The target is an L,D-TPase catalytic domain-containing protein from Alphaproteobacteria.

Target sequence: MKKIFIFKIFSIFLLNLSFAESNTKYLLINKSNRELKVFLNNGEIKTFSISLGFEPLGKKIKKGDGKTPEGLYYIDKKIKDSSFYLALQISYPNPWDIRRALNLNTHPGGQIMIHGLPNKYYDKNFHNKLNDWTQGCIAVENKEIGFLWKNINVGTPVFIRK

Starting minibinder: MKRGDRILARMESIQDAVQEFFDSTQGESAEVVERPAKLARSSNKLMDSLTAKLLEIANVSEEEFDKMVKEENIAGLRKFFKINAEN

Here is the predicted structure of the unmutated complex.
């Protein structure tokens, strides 16, 4: 049996090393006021307006519910070739998310990202600030995900608060 | 209480403690930056270690577990978490 154990252990070790090398200490997502706060190593704090999943009340419980997760996560992947310009993958689902969904006889979903705007719908009237339009991801403007891309490494913590 | 259940209970306690800490976060000062960052990093590291322990107890590789999640193998995941389907 081939083991991808090296990738998971490598991610765990990179989590520790990435914290030492990242320009960002952690991300805080406040769902209630649609804000993403970037806490930089130099003490500077940046605030971006965000859009949530189209069912913004409550944490994500199951695949297809249109909700954005809540709790402690980290960035586990950087995606350059995204349909939404750039994306940073959040470590959803964790084992607790999975167990909760299974207790409801369903799957927790996955592939929750912080990402930019749709590549096919570059329209200034398509403002992620005004509507919660995702399937559960966190959307920011393309300039803002570009900033995050440059300042975040895999392992950077993300706390998502109601 | 089985070893797997104790690990899951510890994971819940960590999540609850982190939630309580961040719910009490007040300002945007430099002090607010360092303490939350240290808590988040150590908590994620501990959660990853506990996850590895669950996999070891269940004799399931990370590859097998990731595959169950990605392929939506609900039956396999329920067996891993020992969740009854009586509801």
């Amino acid at each position: 049996m081939k083991k991808i154990f090296i990738f998971k252990i490598f991610s765990i070790f990179l989590l520790n090393l990435s914290f030492a090398e990242s320009n960002t200490k952690y991300l805080l997502i406040n769902k209630s006021n649609r804000e993403l706060k970037v806490f930089l190593n130099n003490g500077e704090i940046k605030t971006f307006s965000i859009s949530l999943g189209f069912e913004p009340l409550g944490k994500k419980i199951k695949k297809g519910d249109g909700k954005t997760p809540e709790g402690l996560y980290y960035i586990d992947k950087k995606i350059k070739d995204s349909s939404f310009y750039l994306a940073l993958q959040i470590s959803y689902p964790n084992p607790w998310d999975i167990r909760r969904a299974l207790n409801l006889n369903t799957h927790p979903g996955g592939q929750i990202m912080i990402h930019g705007l749709p590549n096919k719908y570059y329209d200034k009237n398509f403002h992620n600030k005004l509507n919660d339009w995702t399937q559960g991801c966190i959307a920011v403007e393309n300039k803002e995900i570009g900033f995050l891309w440059k300042n975040i490494n895999v392992g950077t913590p993300v706390f998502i608060r109601k | 209480m089985k070893r797997g259940d104790r690990i899951l209970a510890r994971m819940e306690s960590i999540q609850d403690a982190v939630q309580e800490f961040f719910d009490s976060t007040q300002g945007e000062s430099a002090e607010v930056v360092e303490r939350p960052a240290k808590l988040a990093r150590s908590s994620n590291k501990l959660m990853d270690s506990l996850t590895a322990k669950l996999l070891e107890i269940a004799n399931v590789s990370e590859e097998e577990f990731d595959k169950m999640v990605k392929e939506e193998n609900i039956a396999g995941l329920r067996k891993f978490f020992k969740i009854n389907a009586e509801n």

All structures and changes in binding described here are computed, not measured in the laboratory.

The first candidate carries F22E and V33Y. Binder Phe22, in helix 1, lies against target Tyr26 and Phe159, and Val33, in helix 2, against target Lys25 and Phe39. Modeling suggests a large loss of affinity, so the starting design remains the baseline. Glu22 hydrogen-bonds to Tyr26 and pairs with target Arg161, while Tyr33 keeps only Phe39. The polar links may be poor compensation for aromatic packing.

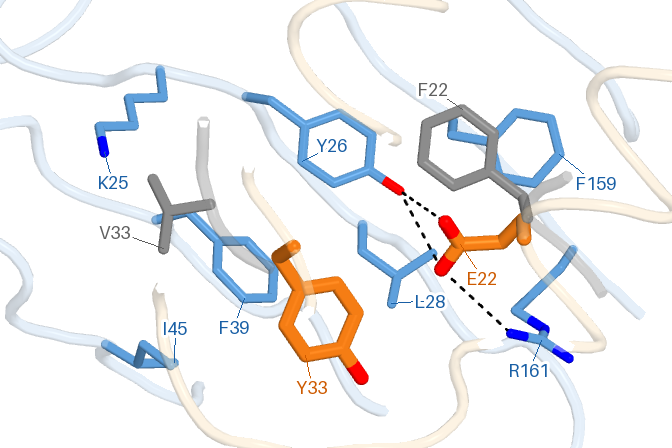
F22E and V33Y (old side chains gray, new orange) among target residues (blue) including Tyr26, Phe39, Phe159 and Arg161. Only one of the repeated predictions is pictured each time, with dashes for its possible hydrogen bonds; the description keeps to bonds found in a majority of the models.

F22N changes the same phenylalanine, alongside S61T in a loop with no steady target contact. Predicted engagement falls far below the baseline. The pose shifts, and Asn22 touches target Arg161 but neither Tyr26 nor Phe159, again suggesting a need for a nonpolar side chain.

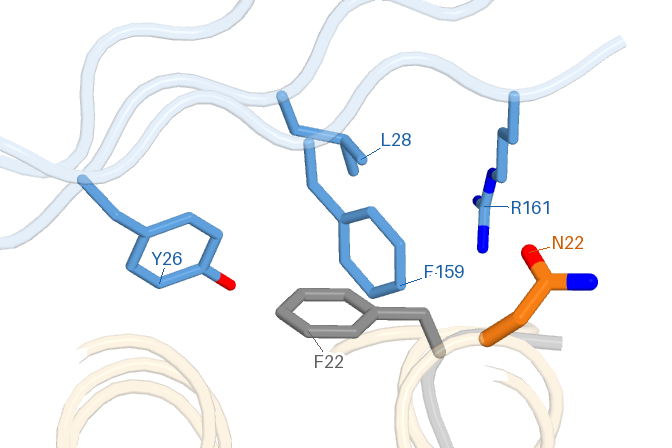
F22N beside target Tyr26, Leu28, Phe159 and Arg161.

E34D shortens the helix 2 partner of target Lys25, and I74V trims a helix 4 residue touching target Leu102 and Thr106. Bearing both, the binder is expected to bind less strongly. The salt bridge to Lys25 survives, and Val74 meets target Leu102 and His107, so the contacts offer no clear explanation.

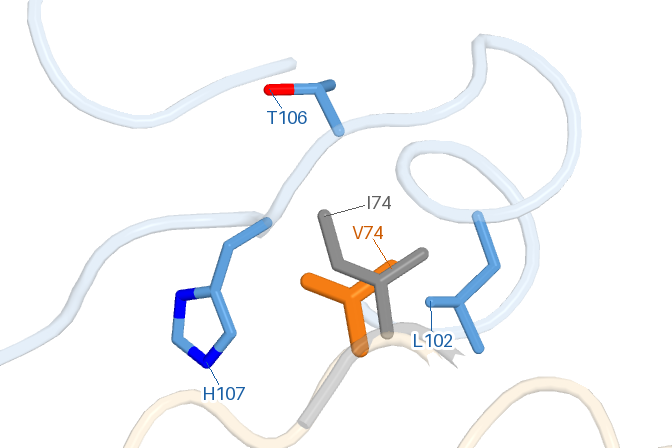
I74V beside target Leu102, Thr106 and His107.

Q15Y replaces a helix 1 glutamine hydrogen-bonded to target Trp96, and R41Y a helix 2 arginine resting on target Pro157. Modeling suggests a steep drop in affinity. The binder cannot be placed reliably, leaving the cause unknown.

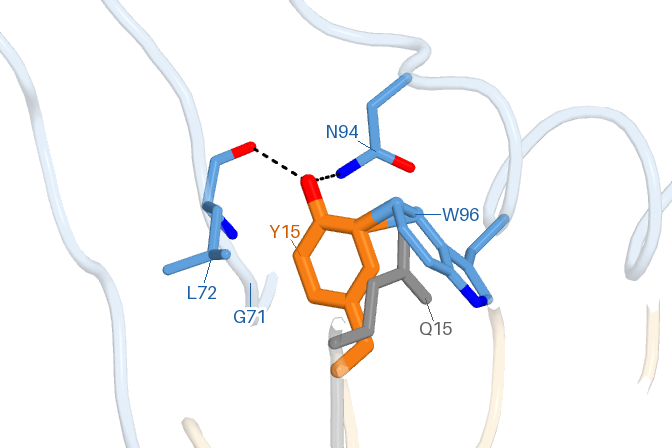
Q15Y with target Leu72, Asn94 and Trp96.

Q26E alters a loop residue with no lasting target contact, while F65L shrinks a helix 3 residue touching target Ile98. Predicted engagement improves, and both substitutions enter the baseline. Glu26 only grazes target Arg161, and Leu65 leaves the interface. Elsewhere, binder Asp5 pairs with target Arg99, and binder Leu8 reaches target Pro95 and Trp96. Charge attraction or better seating of helix 1 may help, but neither substitution can be credited alone.

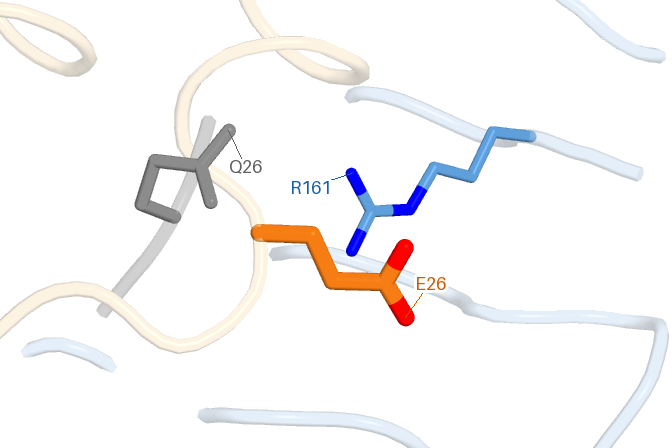
Q26E near target Arg161.

S43F and N44M change neighbors in helix 2. Ser43 brushes target Leu72, while Asn44 contacts target Leu72 and Tyr74 and hydrogen-bonds to the Tyr73 backbone. With these, the binder is predicted to bind far less strongly. Phe43 adds little contact, and Met44 touches Tyr74 and target Pro157 in a shifted pose. Losing the hydrogen bond may contribute.

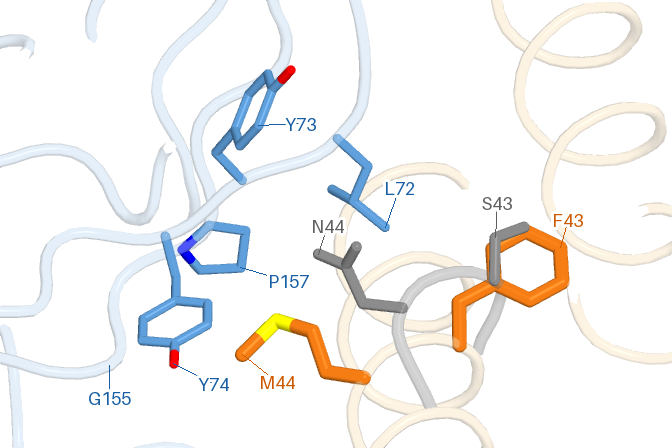
S43F and N44M by target Leu72, Tyr73, Tyr74 and Pro157.

Q19E charges a helix 1 residue lying on target Phe159. It comes with R78K in helix 4, where arginine hydrogen-bonds to target Asn105 and the Leu102 backbone. Modeling suggests much lower affinity. Glu19 trades Phe159 for a salt bridge with target Lys59, and Lys78 keeps the Asn105 bond but loses the backbone one. Lysine may be unable to bridge both sites as arginine does.

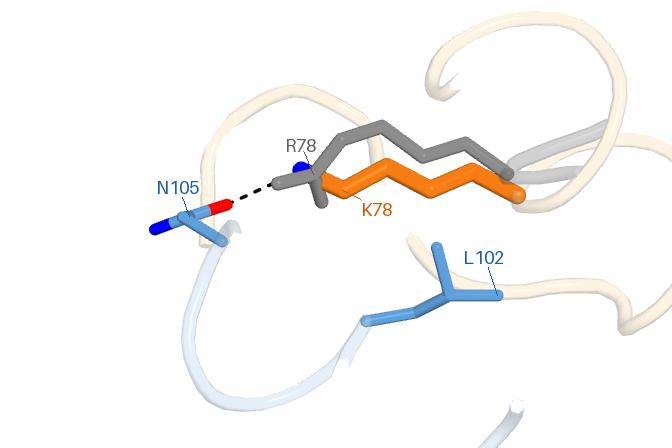
R78K beside target Leu102 and Asn105.

F22L and N44Y revisit the phenylalanine covering target Tyr26, Leu28 and Phe159 and the asparagine bonded to target Tyr73. Computed engagement is comparable to the baseline, which is kept. In a shifted pose, Leu22 touches target Gly71, Phe159 and Arg161, while Tyr44 meets target Tyr74 through packing and a backbone hydrogen bond. Leucine plausibly preserves enough nonpolar surface at position 22.

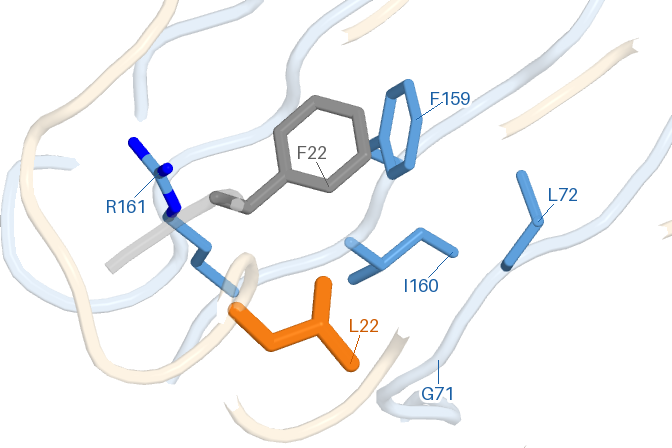
F22L near target Gly71, Phe159 and Arg161, with the earlier binder laid onto the new pose.

E34Y removes the charge paired with target Lys25. Its companion, V69T, alters a helix 3 valine that touches target Pro93 and Ile98 and makes a backbone hydrogen bond to His107. This candidate is expected to bind much more weakly. No dependable pose emerges, so blaming the missing charge or the added hydroxyl would be conjecture.

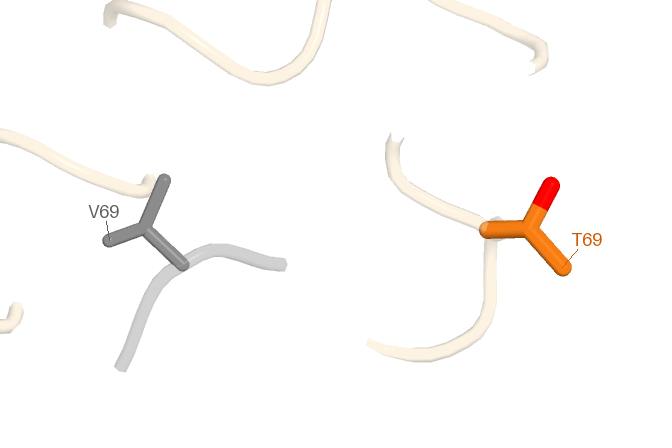
V69T, with the earlier binder laid onto the new pose.

N44L removes the amide bonded to target Tyr73, and I74F enlarges the residue against target Leu102 and His107. Modeling suggests a large affinity loss. Leu44 touches target Phe19, Leu72, Tyr74 and Pro157, and Phe74 adds target Thr106. The wider packing apparently fails to offset the missing hydrogen bond and the contacts lost by binder Asp5 and Leu8.

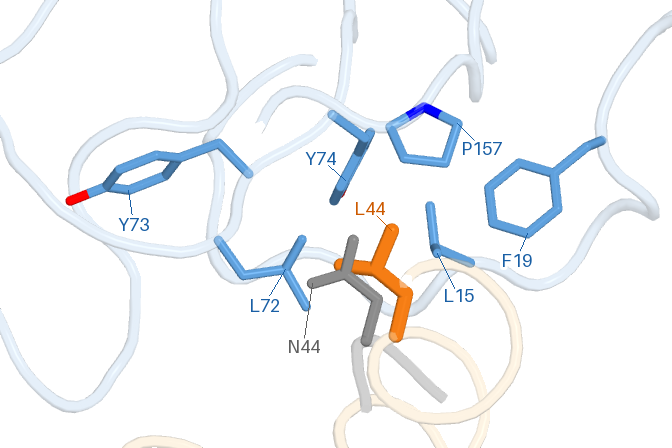
N44L among target Phe19, Leu72, Tyr73, Tyr74 and Pro157.

M11L changes a helix 1 contact with target Pro95, and R41M an arginine that touches target Pro157 and now bonds to the Lys25 backbone. Predicted engagement is greatly reduced. Leu11 moves to target Trp96, while Met41 lies against target Tyr26, Pro157 and Phe159. Methionine cannot supply arginine's hydrogen bond, which may be part of the cost.

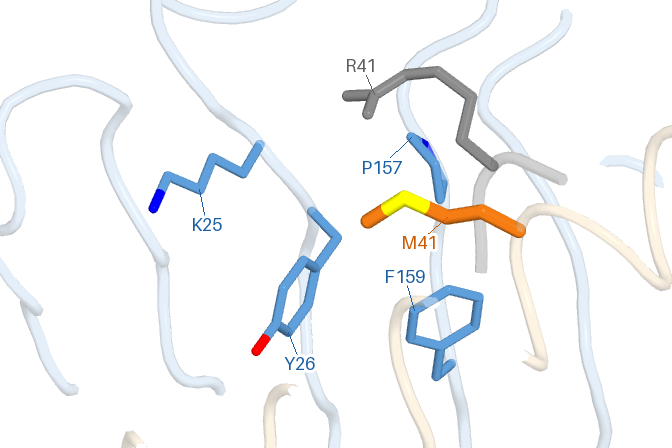
R41M with target Lys25, Tyr26, Pro157 and Phe159.

R41K changes that arginine again, together with V18R at a helix 1 valine nestled against target Leu72 and Phe159. Bearing these substitutions, the binder is predicted to hold far less tightly. The pose moves, Arg18 keeps only Leu72, and Lys41 disengages. A long, charged side chain probably suits this nonpolar patch poorly.

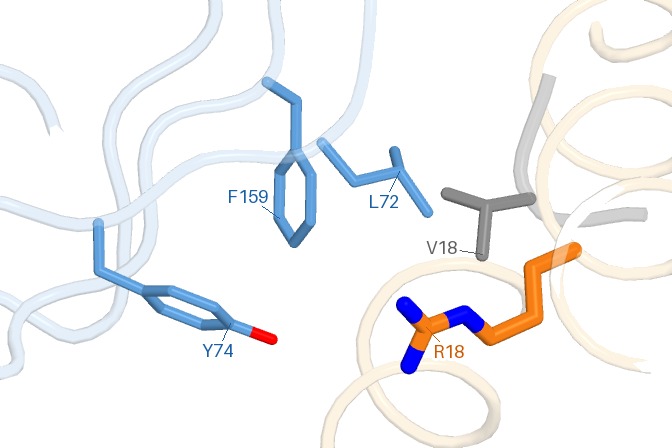
V18R beside target Leu72, Tyr74 and Phe159.

D5Y replaces the helix 1 partner of target Arg99, and Q15L a glutamine that now bonds to the backbone of target Leu72. Modeling suggests sharply lower affinity. Tyr5 finds no steady partner, and Leu15 turns to target Trp96. Either missing polar link could be responsible.

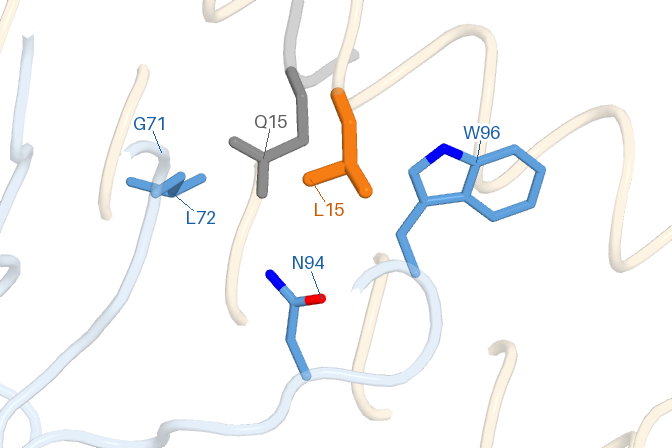
Q15L with target Leu72, Asn94 and Trp96.

V33Y and L77Y put tyrosines where valine touches target Phe39 and where a helix 4 leucine touches target Ile98 and Leu102. Computed engagement is far below the baseline. The binder's placement is uncertain, so crowding by the rings is only a possibility.

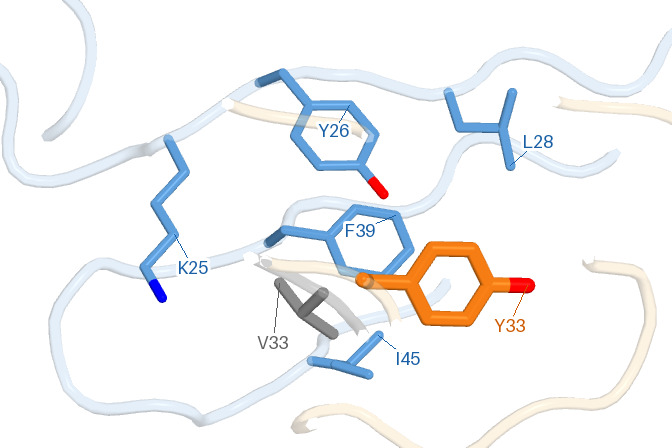
V33Y with target Lys25, Tyr26, Phe39 and Ile45.

Q15E and N44L replace the two amides bonded to the target backbone at Leu72 and Tyr73. The resulting binder is expected to bind less strongly. In a shifted pose, Glu15 touches target Trp96 and pairs with Arg100, while Leu44 contacts target Leu72, Tyr74 and Pro157. New salt bridging may partly make up for the lost backbone bonds.

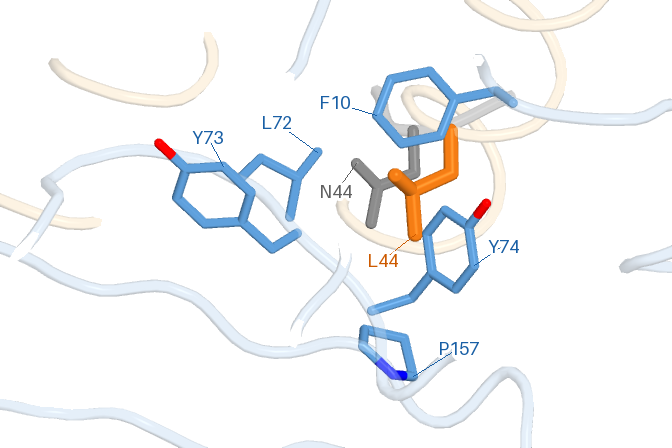
N44L beside target Leu72, Tyr73, Tyr74 and Pro157.

Q15I and V33I place isoleucines at the contacts with target Leu72 and Phe39, respectively. Modeling suggests a large loss of affinity. Ile33 extends its reach to target Lys25, Gly43 and Ile45, but Ile15 leaves Leu72 for target Trp96. The absent backbone bond is again a plausible cause.

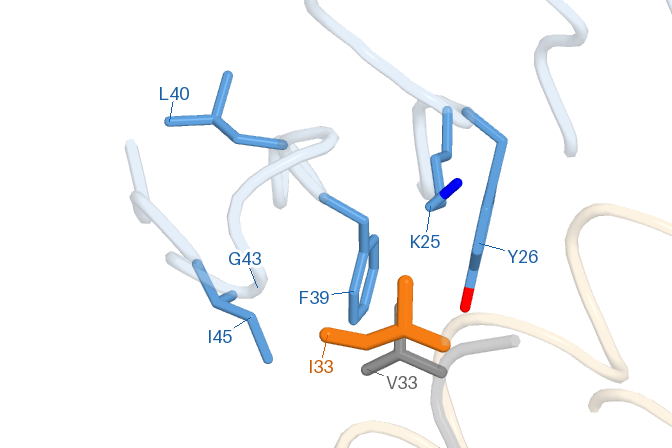
V33I among target Lys25, Phe39, Gly43 and Ile45.

S13A changes a helix 1 residue without steady target contact, and P36R a helix 2 proline against target Tyr26. Predicted engagement improves, and this candidate becomes the baseline. Ala13 stays out of contact, Arg36 keeps Tyr26 despite the nearby positive charge of target Arg161, and binder Glu28 gains a salt bridge to target Lys37 and packing with Phe39. Both new residues favor helices, which may steady the binder, though their effects are not separated.

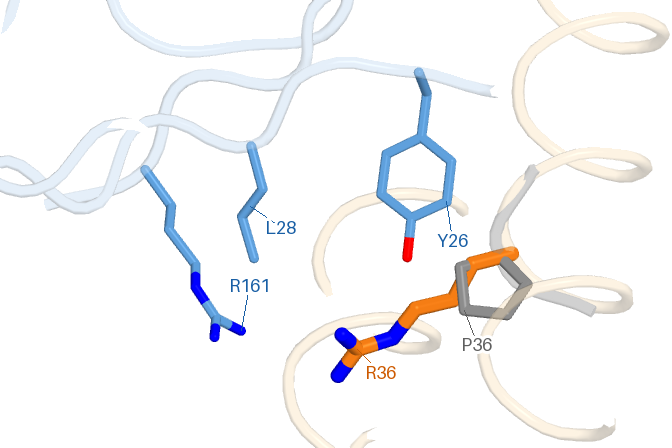
P36R beside target Tyr26, Leu28 and Arg161.

Q19F and N44Y put rings in place of the glutamine on target Phe159 and the asparagine bonded to target Tyr73. Bearing them, the binder is predicted to bind much less strongly. Phe19 moves to target Gly71, Tyr44 meets target Leu15 and Tyr74, and binder Gln15 loses its backbone bond. Since N44Y is tolerated alongside F22L, Q19F or the different context may be responsible.

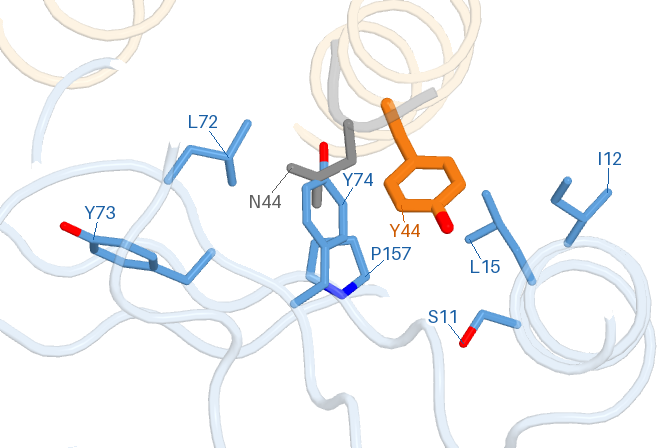
N44Y among target Leu15, Leu72, Tyr73 and Tyr74.

The best design overall carries S13A, Q26E, P36R and F65L. Its interface is modeled with confidence, and its predicted binding is far better than that of the start.

Final sequence: MKRGDRILARMEAIQDAVQEFFDSTEGESAEVVERRAKLARSSNKLMDSLTAKLLEIANVSEEELDKMVKEENIAGLRKFFKINAEN

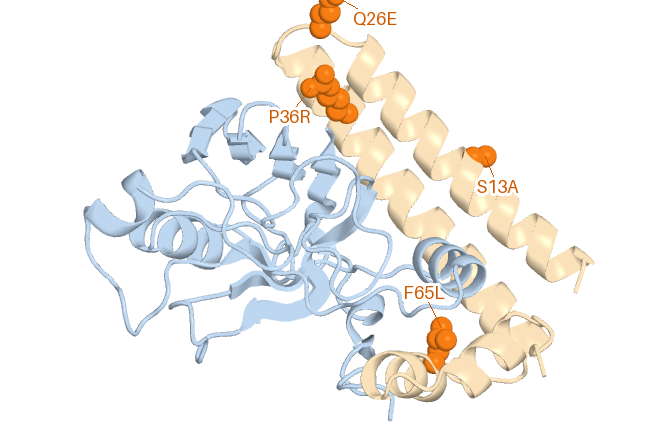
The final complex, with the target pale blue, the binder pale orange and the substituted side chains as orange spheres.

The predictions favor a binder that covers two largely nonpolar regions of this target. Binder Val18 and Phe22 cover the patch formed by target Tyr26, Leu72 and Phe159, with leucine tolerated at 22 in one pairing. Binder Leu8, Met11, Val69, Ile74, Leu77 and Phe81 cover the region around target Pro95, Trp96, Ile98 and Leu102. Polar side chains appear to set the alignment: binder Gln15, Asn44 and Arg78 bond to the target backbone, while binder Asp5, Glu28 and Glu34 pair with target Arg99, Lys37 and Lys25. Arginine is favored at binder position 41, as is the helix-forming pair at 13 and 36.

The predictions disfavor polar or charged residues at binder positions 18 and 22, tyrosine at 33, and most exchanges of a hydrogen-bonding side chain for nonpolar bulk, even when packing increases. Because every candidate carries two substitutions, these preferences for individual positions remain inferences.